The target was a tail assembly chaperone: MPYVIRNADGEIAGLFEQPQDGRAEEFLPDDAAEVVAFVNPPISAAYTIGKSTPWRRMSDDEVADVDAAMQAAPLKQRRLYEAASYIGTEDELFDTLKAVLSTVLSPGRADELLAPEE

The starting nanobody, numbered sequentially along its chain: QVQLVESGGGLVQAGGSLRLSCAVSGRITDNIDVGWFRQAPGKEREFVATIDWSGGSTLYADSVKGRFTISRDTAKNMVFLQMNSLKIEDTALYYCAVDYGLWGISPRDESGYVYWGQGTQVTVSS

Structure prediction before any mutation:
């Protein structure tokens, strides 16, 4: 159904129901992977949060349990965490912390604690 | 926090039996392992047995396999260690501990266990 326009990197930049001469003459079906990805972009954009932010969001009881789990981490993991100033969603550190919070507390609570700052 | 309180230790003759209990309270998630460790005077603490809280799968040290049985009652938040055919070398302070199963650390390895009880003494006499 859609006719598509692509940007300089070759990615879809717009969808049209009718061909647009010189701009959107390529037809892709509605279920094409690129069309589906364009109309359904990733729900969360990449972001960073301060390293102290998840801790400030926790109750004291949650802090105790999460800290206990972090103290059991191998030395390299502890050193990497200590060296970071921020936590970016594209960092392995973010994935690691999300796994810890999900396991110790819950997946839903992990999402709340790691949510973007305002 | 998770609190652990062991009970059921005592003095028993070789060949006898004891059942240890561990009361687990606080934040208990499905992902924990609960293990028993023991320490004899002058020796390093050693792994005895562990049980996966949700799945119930168990692991045992070779020295106790076939003699000891770990079990849990998730409704009562209890873990038990049934110790049969006790030997003098089983004399030790027995600890209950909790491991979140993080970091790829074996449930046999005490370094992954984050909460520990105070221990209950088991003494086996000849």
């Amino acid at each position: 159904m859609p006719y598509v326009i692509r940007n300089a990197d070759g990615e879809i930049a717009g969808l049209f129901e009718q061909p647009q001469d010189g701009r959107a003459e390529e037809f892709l079906p509605d279920d094409a992977a690129e069309v589906v990805a364009f109309v359904n972009p990733p729900i969360s954009a990449a972001y960073t949060i301060g390293k102290s932010t998840p801790w400030r969001r926790m109750s004291d009881d949650e802090v105790a349990d999460v800290d206990a789990a972090m103290q059991a981490a191998p030395l390299k993991q502890r050193r990497l965490y200590e060296a970071a100033s921020y936590i970016g969603t594209e960092d392995e550190l973010f994935d690691t912390l999300k796994a810890v919070l999900s396991t110790v507390l819950s997946p839903g609570r992990a999402d709340e604690l790691l949510a973007p700052e305002e | 926090q998770v609190q652990l309180v062991e009970s059921g230790g005592g003095l028993v003759q070789a060949g006898g039996s004891l059942r240890l209990s561990c009361a687990v309270s606080g934040r208990i998630t499905d992902n924990i392992d609960v293990g028993w460790f023991r320490q004899a005077p002058g020796k390093e603490r050693e792994f005895v047995a562990t049980i996966d809280w949700s799945g119930g799968s168990t692991l045992y040290a070779d020295s106790v396999k076939g003699r000891f049985t770990i079990s849990r009652d998730t409704a009562k938040n209890m873990v038990f260690l049934q110790m049969n055919s006790l030997k003098i070398e089983d004399t030790a302070l027995y600890y209950c501990a909790v491991d979140y199963g993080l970091w790829g650390i074996s449930p046999r390895d005490e370094s992954g266990y984050v909460y520990w009880g105070q221990g209950t003494q088991v003494t086996v006499s000849s």

All structures and binding outcomes here were computed rather than measured.

## Step 1: positions 27 and 105

The mutations were R to L at position 27 in CDR1 and I to F at position 105 in CDR3. Predicted binding was judged worse than for the starting nanobody, which remained the working design.

R27 had formed a salt bridge with target D65 and rested against target L105, while I105 only grazed target A72. The variant had no reliable pose. Leucine cannot pair with a carboxylate, a plausible cost, though the bulkier phenylalanine may also have mattered.

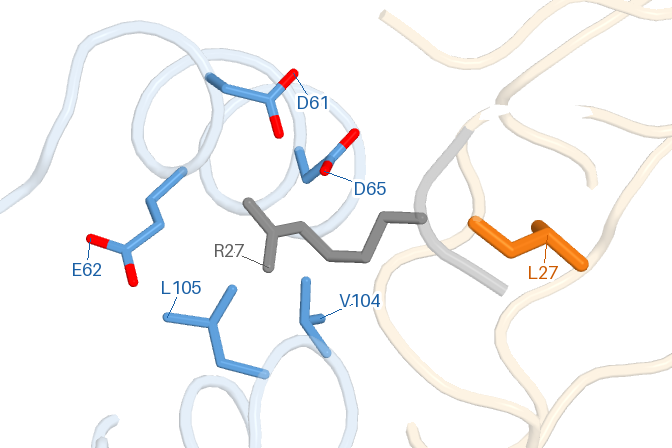
R to L at position 27, overlaid on the earlier pose near target D61, E62, D65 and L105, with the old side chain gray, the new one orange and target residues blue. Throughout, dashed lines are the polar contacts of just the one model drawn; the text follows the consensus of the predictions, so the two can differ.

## Step 2: positions 30 and 101

With D to G at position 30 (CDR1) and G to Q at position 101 (CDR3), the model suggested stronger binding than the working design. Both mutations were kept.

Neither position had held a steady contact. Afterward G30 brushed target T103, Q101 still made no lasting contact, and binder N31 lost its packing against T103. These contacts did not explain the gain, although removing an aspartate may have helped beside an acidic target.

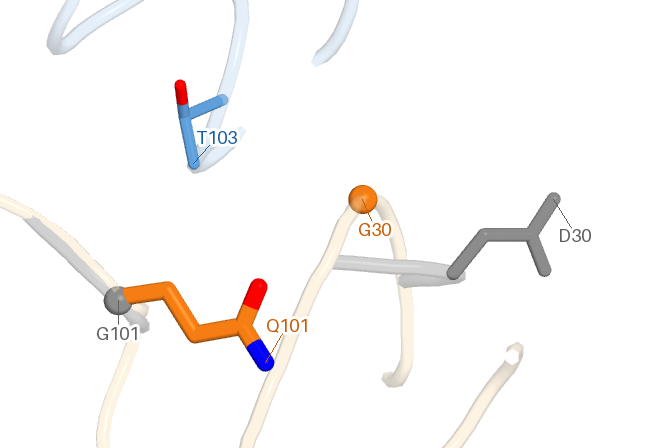
D to G at position 30 and G to Q at position 101, with target T103.

## Step 3: positions 99 and 103

As for D to R at position 99 and W to F at position 103, both in CDR3, the variant was predicted to bind more tightly and became the working design.

Position 99 had no steady contact either way. W103 had hydrogen-bonded to the backbone of target A69 and lain against A72, A73, P74, Q77, T96 and V100, whereas F103 only skimmed P74 and Q77. Elsewhere, binder N31 gained a backbone-to-backbone hydrogen bond with target T103, binder L102 reached target A69, and binder I105 reached target A73. Some contacts from binder Q1, R27 and Y115 were lost. The smaller ring may have let the loops settle differently, or the added positive charge may have suited the target.

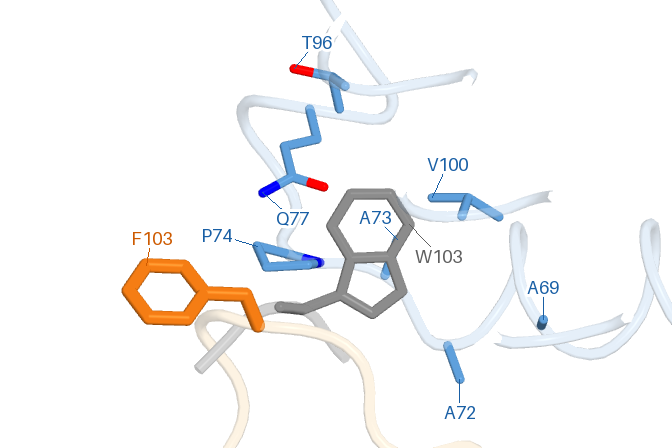
W to F at position 103, with target A69, A72, A73, P74, Q77, T96 and V100.

## Step 4: positions 31 and 100

The predicted effect of N to Y at position 31 (CDR1) and Y to N at position 100 (CDR3) was a large drop in binding. Neither was kept.

N31 had supplied the backbone bond to target T103, and Y100 had covered target A69 and V104. No dependable pose emerged. A small polar asparagine probably covered that nonpolar patch poorly, and tyrosine may have crowded position 31.

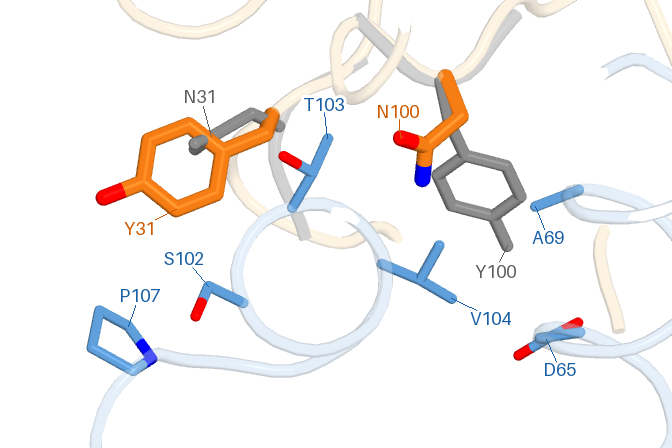
N to Y at position 31 and Y to N at position 100, overlaid on the earlier pose near target A69, T103 and V104.

## Step 5: positions 102 and 111

L to I at position 102 and S to Q at position 111, both in CDR3, were compared with the working design. Predicted binding was better, and both were carried forward.

L102 had touched target A69, A73, V100 and T103, and I102 retained only V100 and T103. Position 111 grazed target A72 before and after. Binder F103 gained a backbone hydrogen bond to target Q77, while binder N31 traded its bond with T103 for packing and binder T29 lost one to target V104. Isoleucine's branching may have reshaped the loop, but neither mutation was tested alone.

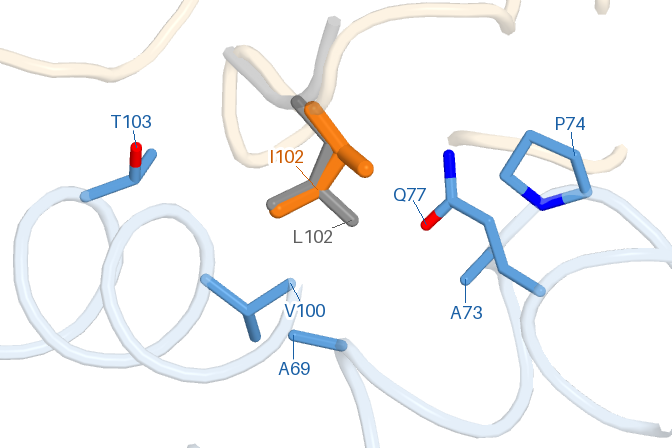
L to I at position 102, with target A69, A73, V100 and T103.

## Step 6: positions 27 and 103

With R to G at position 27 and F to Q at position 103, the variant appeared in the model to bind less strongly. The working design stayed.

Glycine gave up the salt bridge to target D65 and made no steady contact. Q103 lacked the backbone bond to target Q77, only brushing it and P74. Binder Q1, in the framework, also lost its backbone bond to D65. Weaker anchoring at either site could have outweighed binder N31's regained bond to target T103.

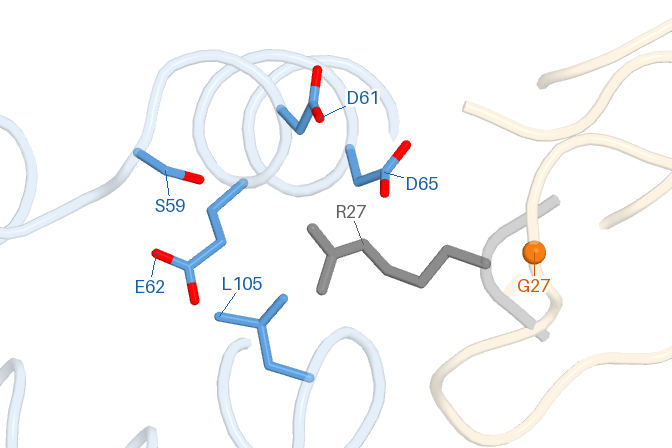
R to G at position 27, with target D61, E62, D65 and L105.

## Step 7: positions 29 and 115

As for T to K at position 29 (CDR1) and Y to F at position 115 (CDR3), binding was predicted to be much looser, and both were dropped.

K29 packed against target L105, where threonine had made only glancing contact. F115 lay against target A68 but lacked the hydroxyl that had bonded to target D65. Binder F103 also lost its bond to target Q77. New packing appeared without making up the difference, so the missing hydroxyl was a reasonable suspect, though lysine may have shared the blame.

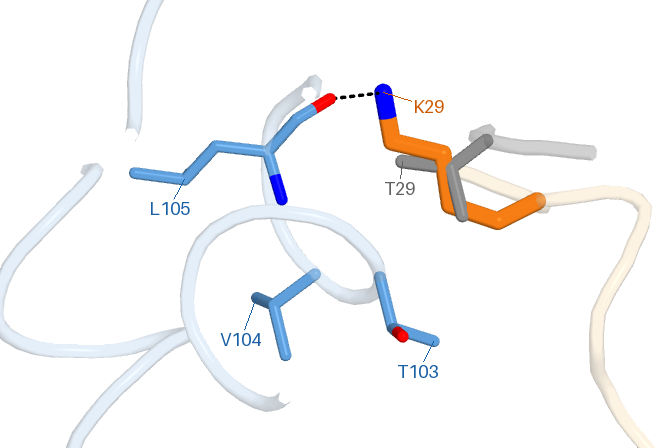
T to K at position 29, with target T103, V104 and L105.

## Step 8: positions 102 and 103

The computed effect of I to S at position 102 and F to L at position 103 was reduced binding, leaving the working design unchanged.

S102 hydrogen-bonded to target T103 but lost isoleucine's contact with target V100. L103 settled against target A69 and A72 without the backbone bond to Q77. A new polar bond apparently did not repay the lost hydrophobic cover and the shift at position 103.

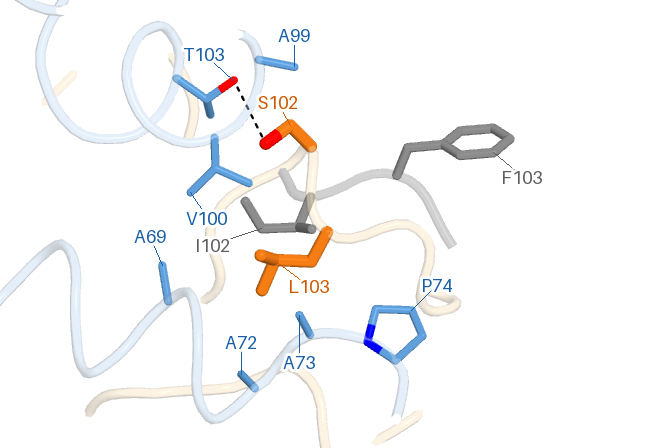
I to S at position 102 and F to L at position 103, with target A69, A72, V100 and T103.

## Step 9: position 31

N to S at position 31 was assessed alone. Its predicted binding was better, and it joined the working design.

N31 had packed against target T103, whereas S31 formed a backbone-to-backbone hydrogen bond with it. Binder T29 regained its bond to the backbone of target V104, and binder R27 now leaned on target D61. Asparagine had made the same T103 bond in some earlier models, so the smaller serine probably just made CDR1's close approach easier.

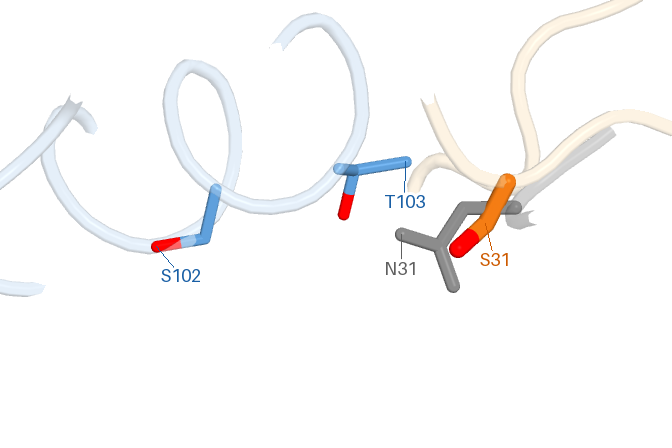
N to S at position 31, with target S102 and T103.

## Step 10: positions 102 and 105

With I to L at position 102 and I to P at position 105, the model indicated far weaker binding. Neither was adopted.

I102 had covered target V100 and T103, and I105 had covered target A73 and P74. The variant could not be placed with confidence. Since leucine had been accommodated at 102 earlier, proline seemed the likelier problem, perhaps by constraining the CDR3 backbone.

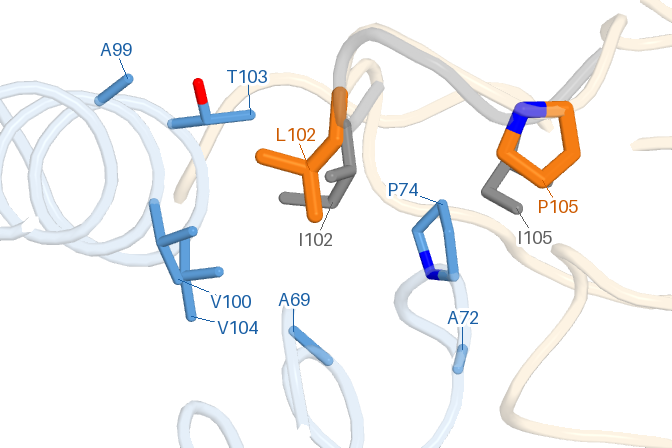
I to L at position 102 and I to P at position 105, overlaid on the earlier pose near target A72, P74, V100 and T103.

## Step 11: position 105

As for I to V at position 105, the variant was predicted to bind about as well as the working design, which kept its isoleucine.

Valine sat against target A73 and P74 just as isoleucine had. A branched aliphatic side chain seemed sufficient there, with the extra carbon adding little.

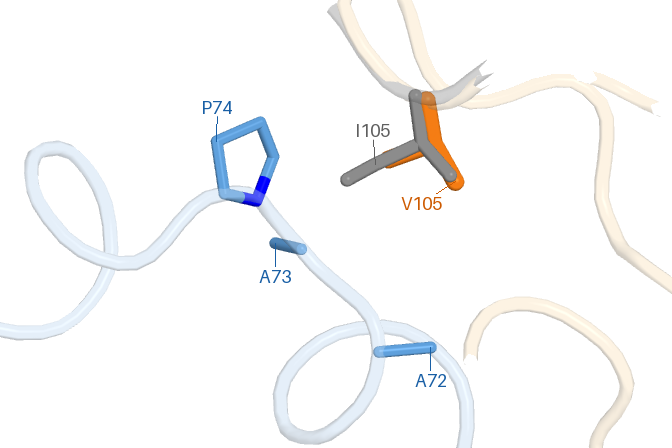
I to V at position 105, with target A72, A73 and P74.

## Step 12: positions 31 and 101

The predicted effect of S to N at position 31 and Q to H at position 101 was sharply reduced binding. Both were discarded.

N31 only skimmed target T103, losing serine's backbone bond, and binder R27 left target D61. Position 101 brushed T103 with either residue. Extra packing from binder Y100 and F103 did not compensate. This agreed with the preference for serine in step 9, though histidine may have added to the loss.

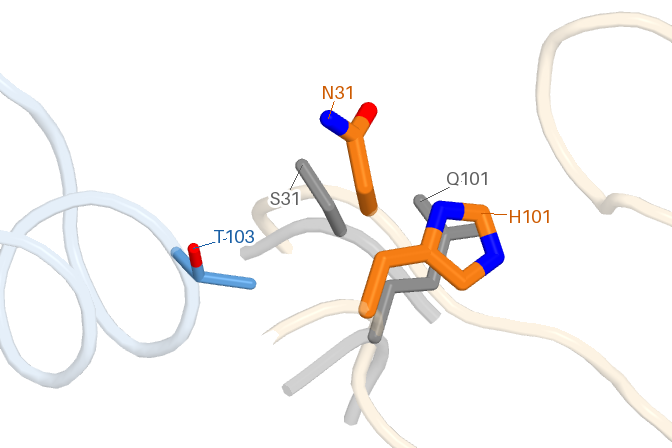
S to N at position 31 and Q to H at position 101, with target T103.

## Step 13: position 114

V to A at position 114, in CDR3, was compared with the working design. Predicted binding was far worse, so valine stayed.

Both residues packed against target A68. Binder Y115 gained contact with A68, and binder R27 lost target D61. Those modest changes hardly explained so large a drop. Valine's two extra methyl groups may have filled space against the helix or supported the loop.

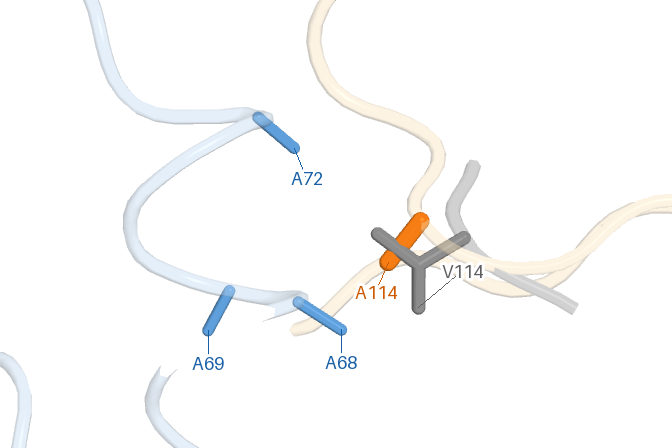
V to A at position 114, with target A68, A69 and A72.

## Step 14: positions 27 and 115

With R to N at position 27 and Y to F at position 115, binding appeared much weaker in the model, and the working design stood.

R27 had rested on target D61, and Y115 had hydrogen-bonded to target D65. No trustworthy pose remained. Removing both a positive charge and a hydroxyl probably left this acidic patch poorly matched.

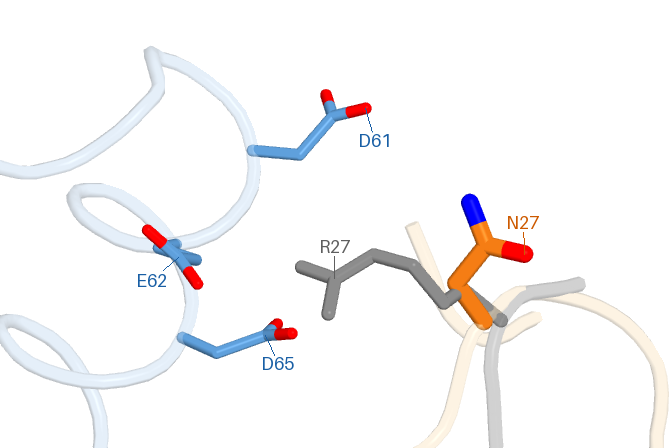
R to N at position 27, overlaid on the earlier pose near target D61, E62 and D65.

## Step 15: positions 30 and 100

As for G to Y at position 30 and Y to P at position 100, the prediction was much looser binding. Neither was retained.

G30 had lain lightly along target T103, V104 and L105, and Y100 had spanned target D65, A69 and V104. The variant's placement was uncertain. Proline removed a broad ring and restricted the backbone, while tyrosine may not have fitted where glycine sat.

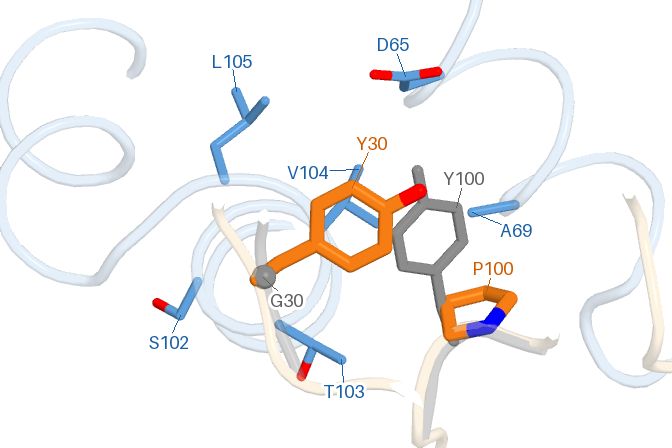
G to Y at position 30 and Y to P at position 100, overlaid on the earlier pose near target D65, A69, T103 and V104.

## Step 16: positions 30 and 100

The computed effect of G to L at position 30 and Y to D at position 100 was a steep fall in binding, so both were set aside.

The model gave no reliable arrangement to replace the contacts of G30 and Y100. Aspartate would have put a negative charge beside target D65 and left A69 and V104 poorly covered. Leucine could also have crowded CDR1.

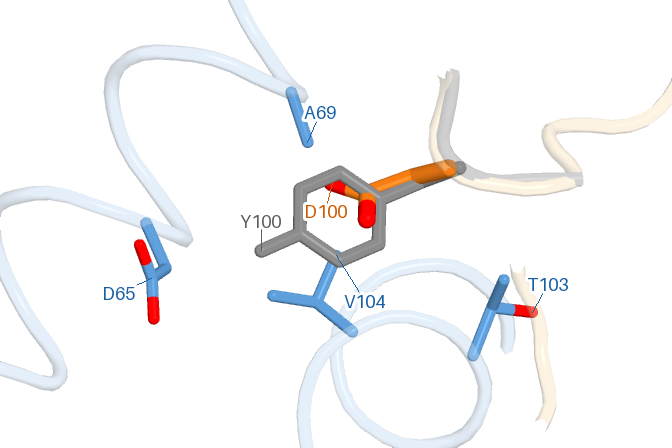
Y to D at position 100, overlaid on the earlier pose near target D65, A69 and V104.

## Step 17: positions 31 and 112

S to P at position 31 and G to D at position 112 (CDR3) were assessed together. Predicted binding was far worse, and the working design was unchanged.

S31 had bonded to the backbone of target T103, and G112 had grazed target A72. No credible pose was found. Proline lacks a backbone NH and may have disrupted that pairing, while aspartate added bulk and charge near a nonpolar residue.

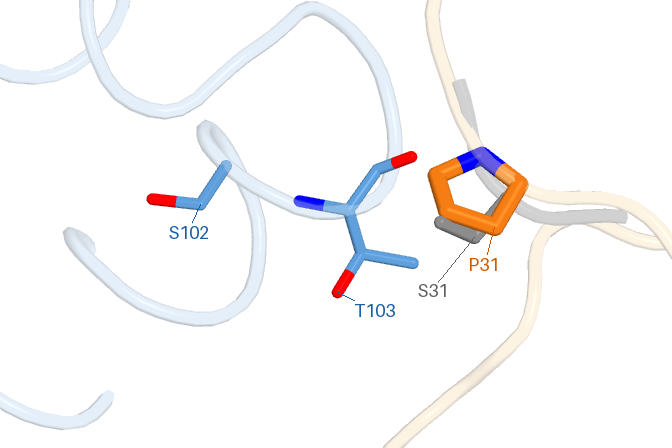
S to P at position 31, overlaid on the earlier pose near target S102 and T103.

## Step 18: positions 27 and 115

With R to Y at position 27 and Y to R at position 115, the model suggested far weaker binding. Neither was kept.

Y27 made no steady contact where arginine had met target D61. R115 only brushed target A64 and D65, without tyrosine's hydrogen bond, and binder Q1 lost its backbone bond to D65. The swap preserved net charge, which suggested that the placement of these groups mattered.

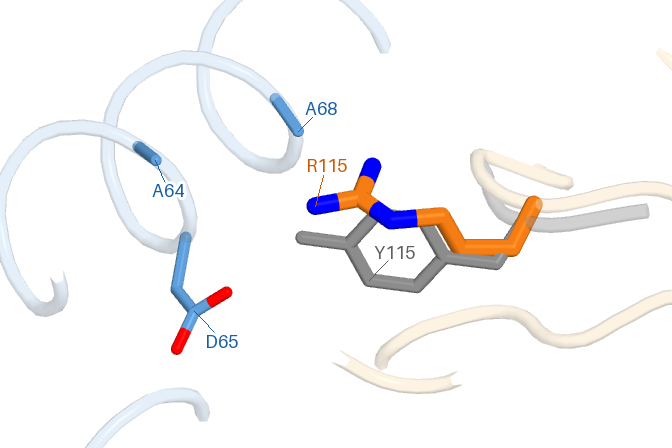
Y to R at position 115, with target A64, D65 and A68.

## What the predictions favored

The best design came from step 9 and carried G30, S31, R99, Q101, I102, F103 and Q111. It was predicted to bind far better than the starting nanobody, with moderate confidence in its interface.

Its sequence: QVQLVESGGGLVQAGGSLRLSCAVSGRITGSIDVGWFRQAPGKEREFVATIDWSGGSTLYADSVKGRFTISRDTAKNMVFLQMNSLKIEDTALYYCAVRYQIFGISPRDEQGYVYWGQGTQVTVSS

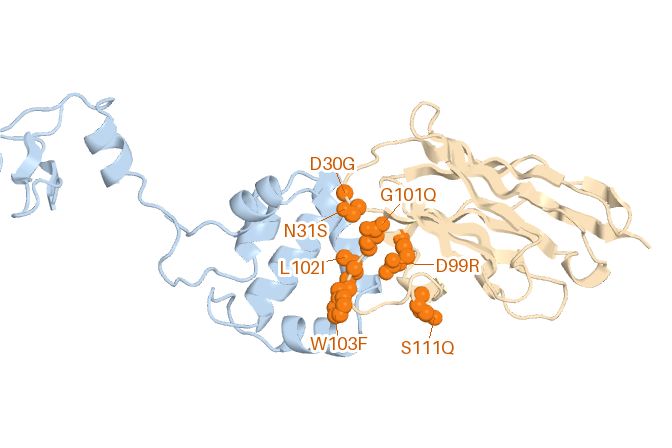
The whole final complex, with the target pale blue, the binder pale orange and side chains that differ from the start as orange spheres.

At the target's acidic D61 and D65, the predictions favored arginine at binder position 27 and tyrosine at 115, with Q1's backbone also bonding to D65. Along target T103 and V104, they favored small residues at 30 and 31, with binder T29 and S31 hydrogen-bonding to the target backbone.

The largely nonpolar helical surface was best matched by hydrophobic CDR3 side chains: Y100 over target A69 and V104, I102 on target V100 and T103, isoleucine or valine at 105 on target A73 and P74, and V114 on target A68. Phenylalanine was the preferred residue at binder position 103, despite little direct packing.

The predictions disfavored shrinking V114 and variants that replaced R27, Y100 or Y115, enlarged positions 30 or 31, or put proline into the contacting loops. Only the preferences at 31 and 114 and the tolerance for valine at 105 came from single mutations, so the rest remained inferences from pairs.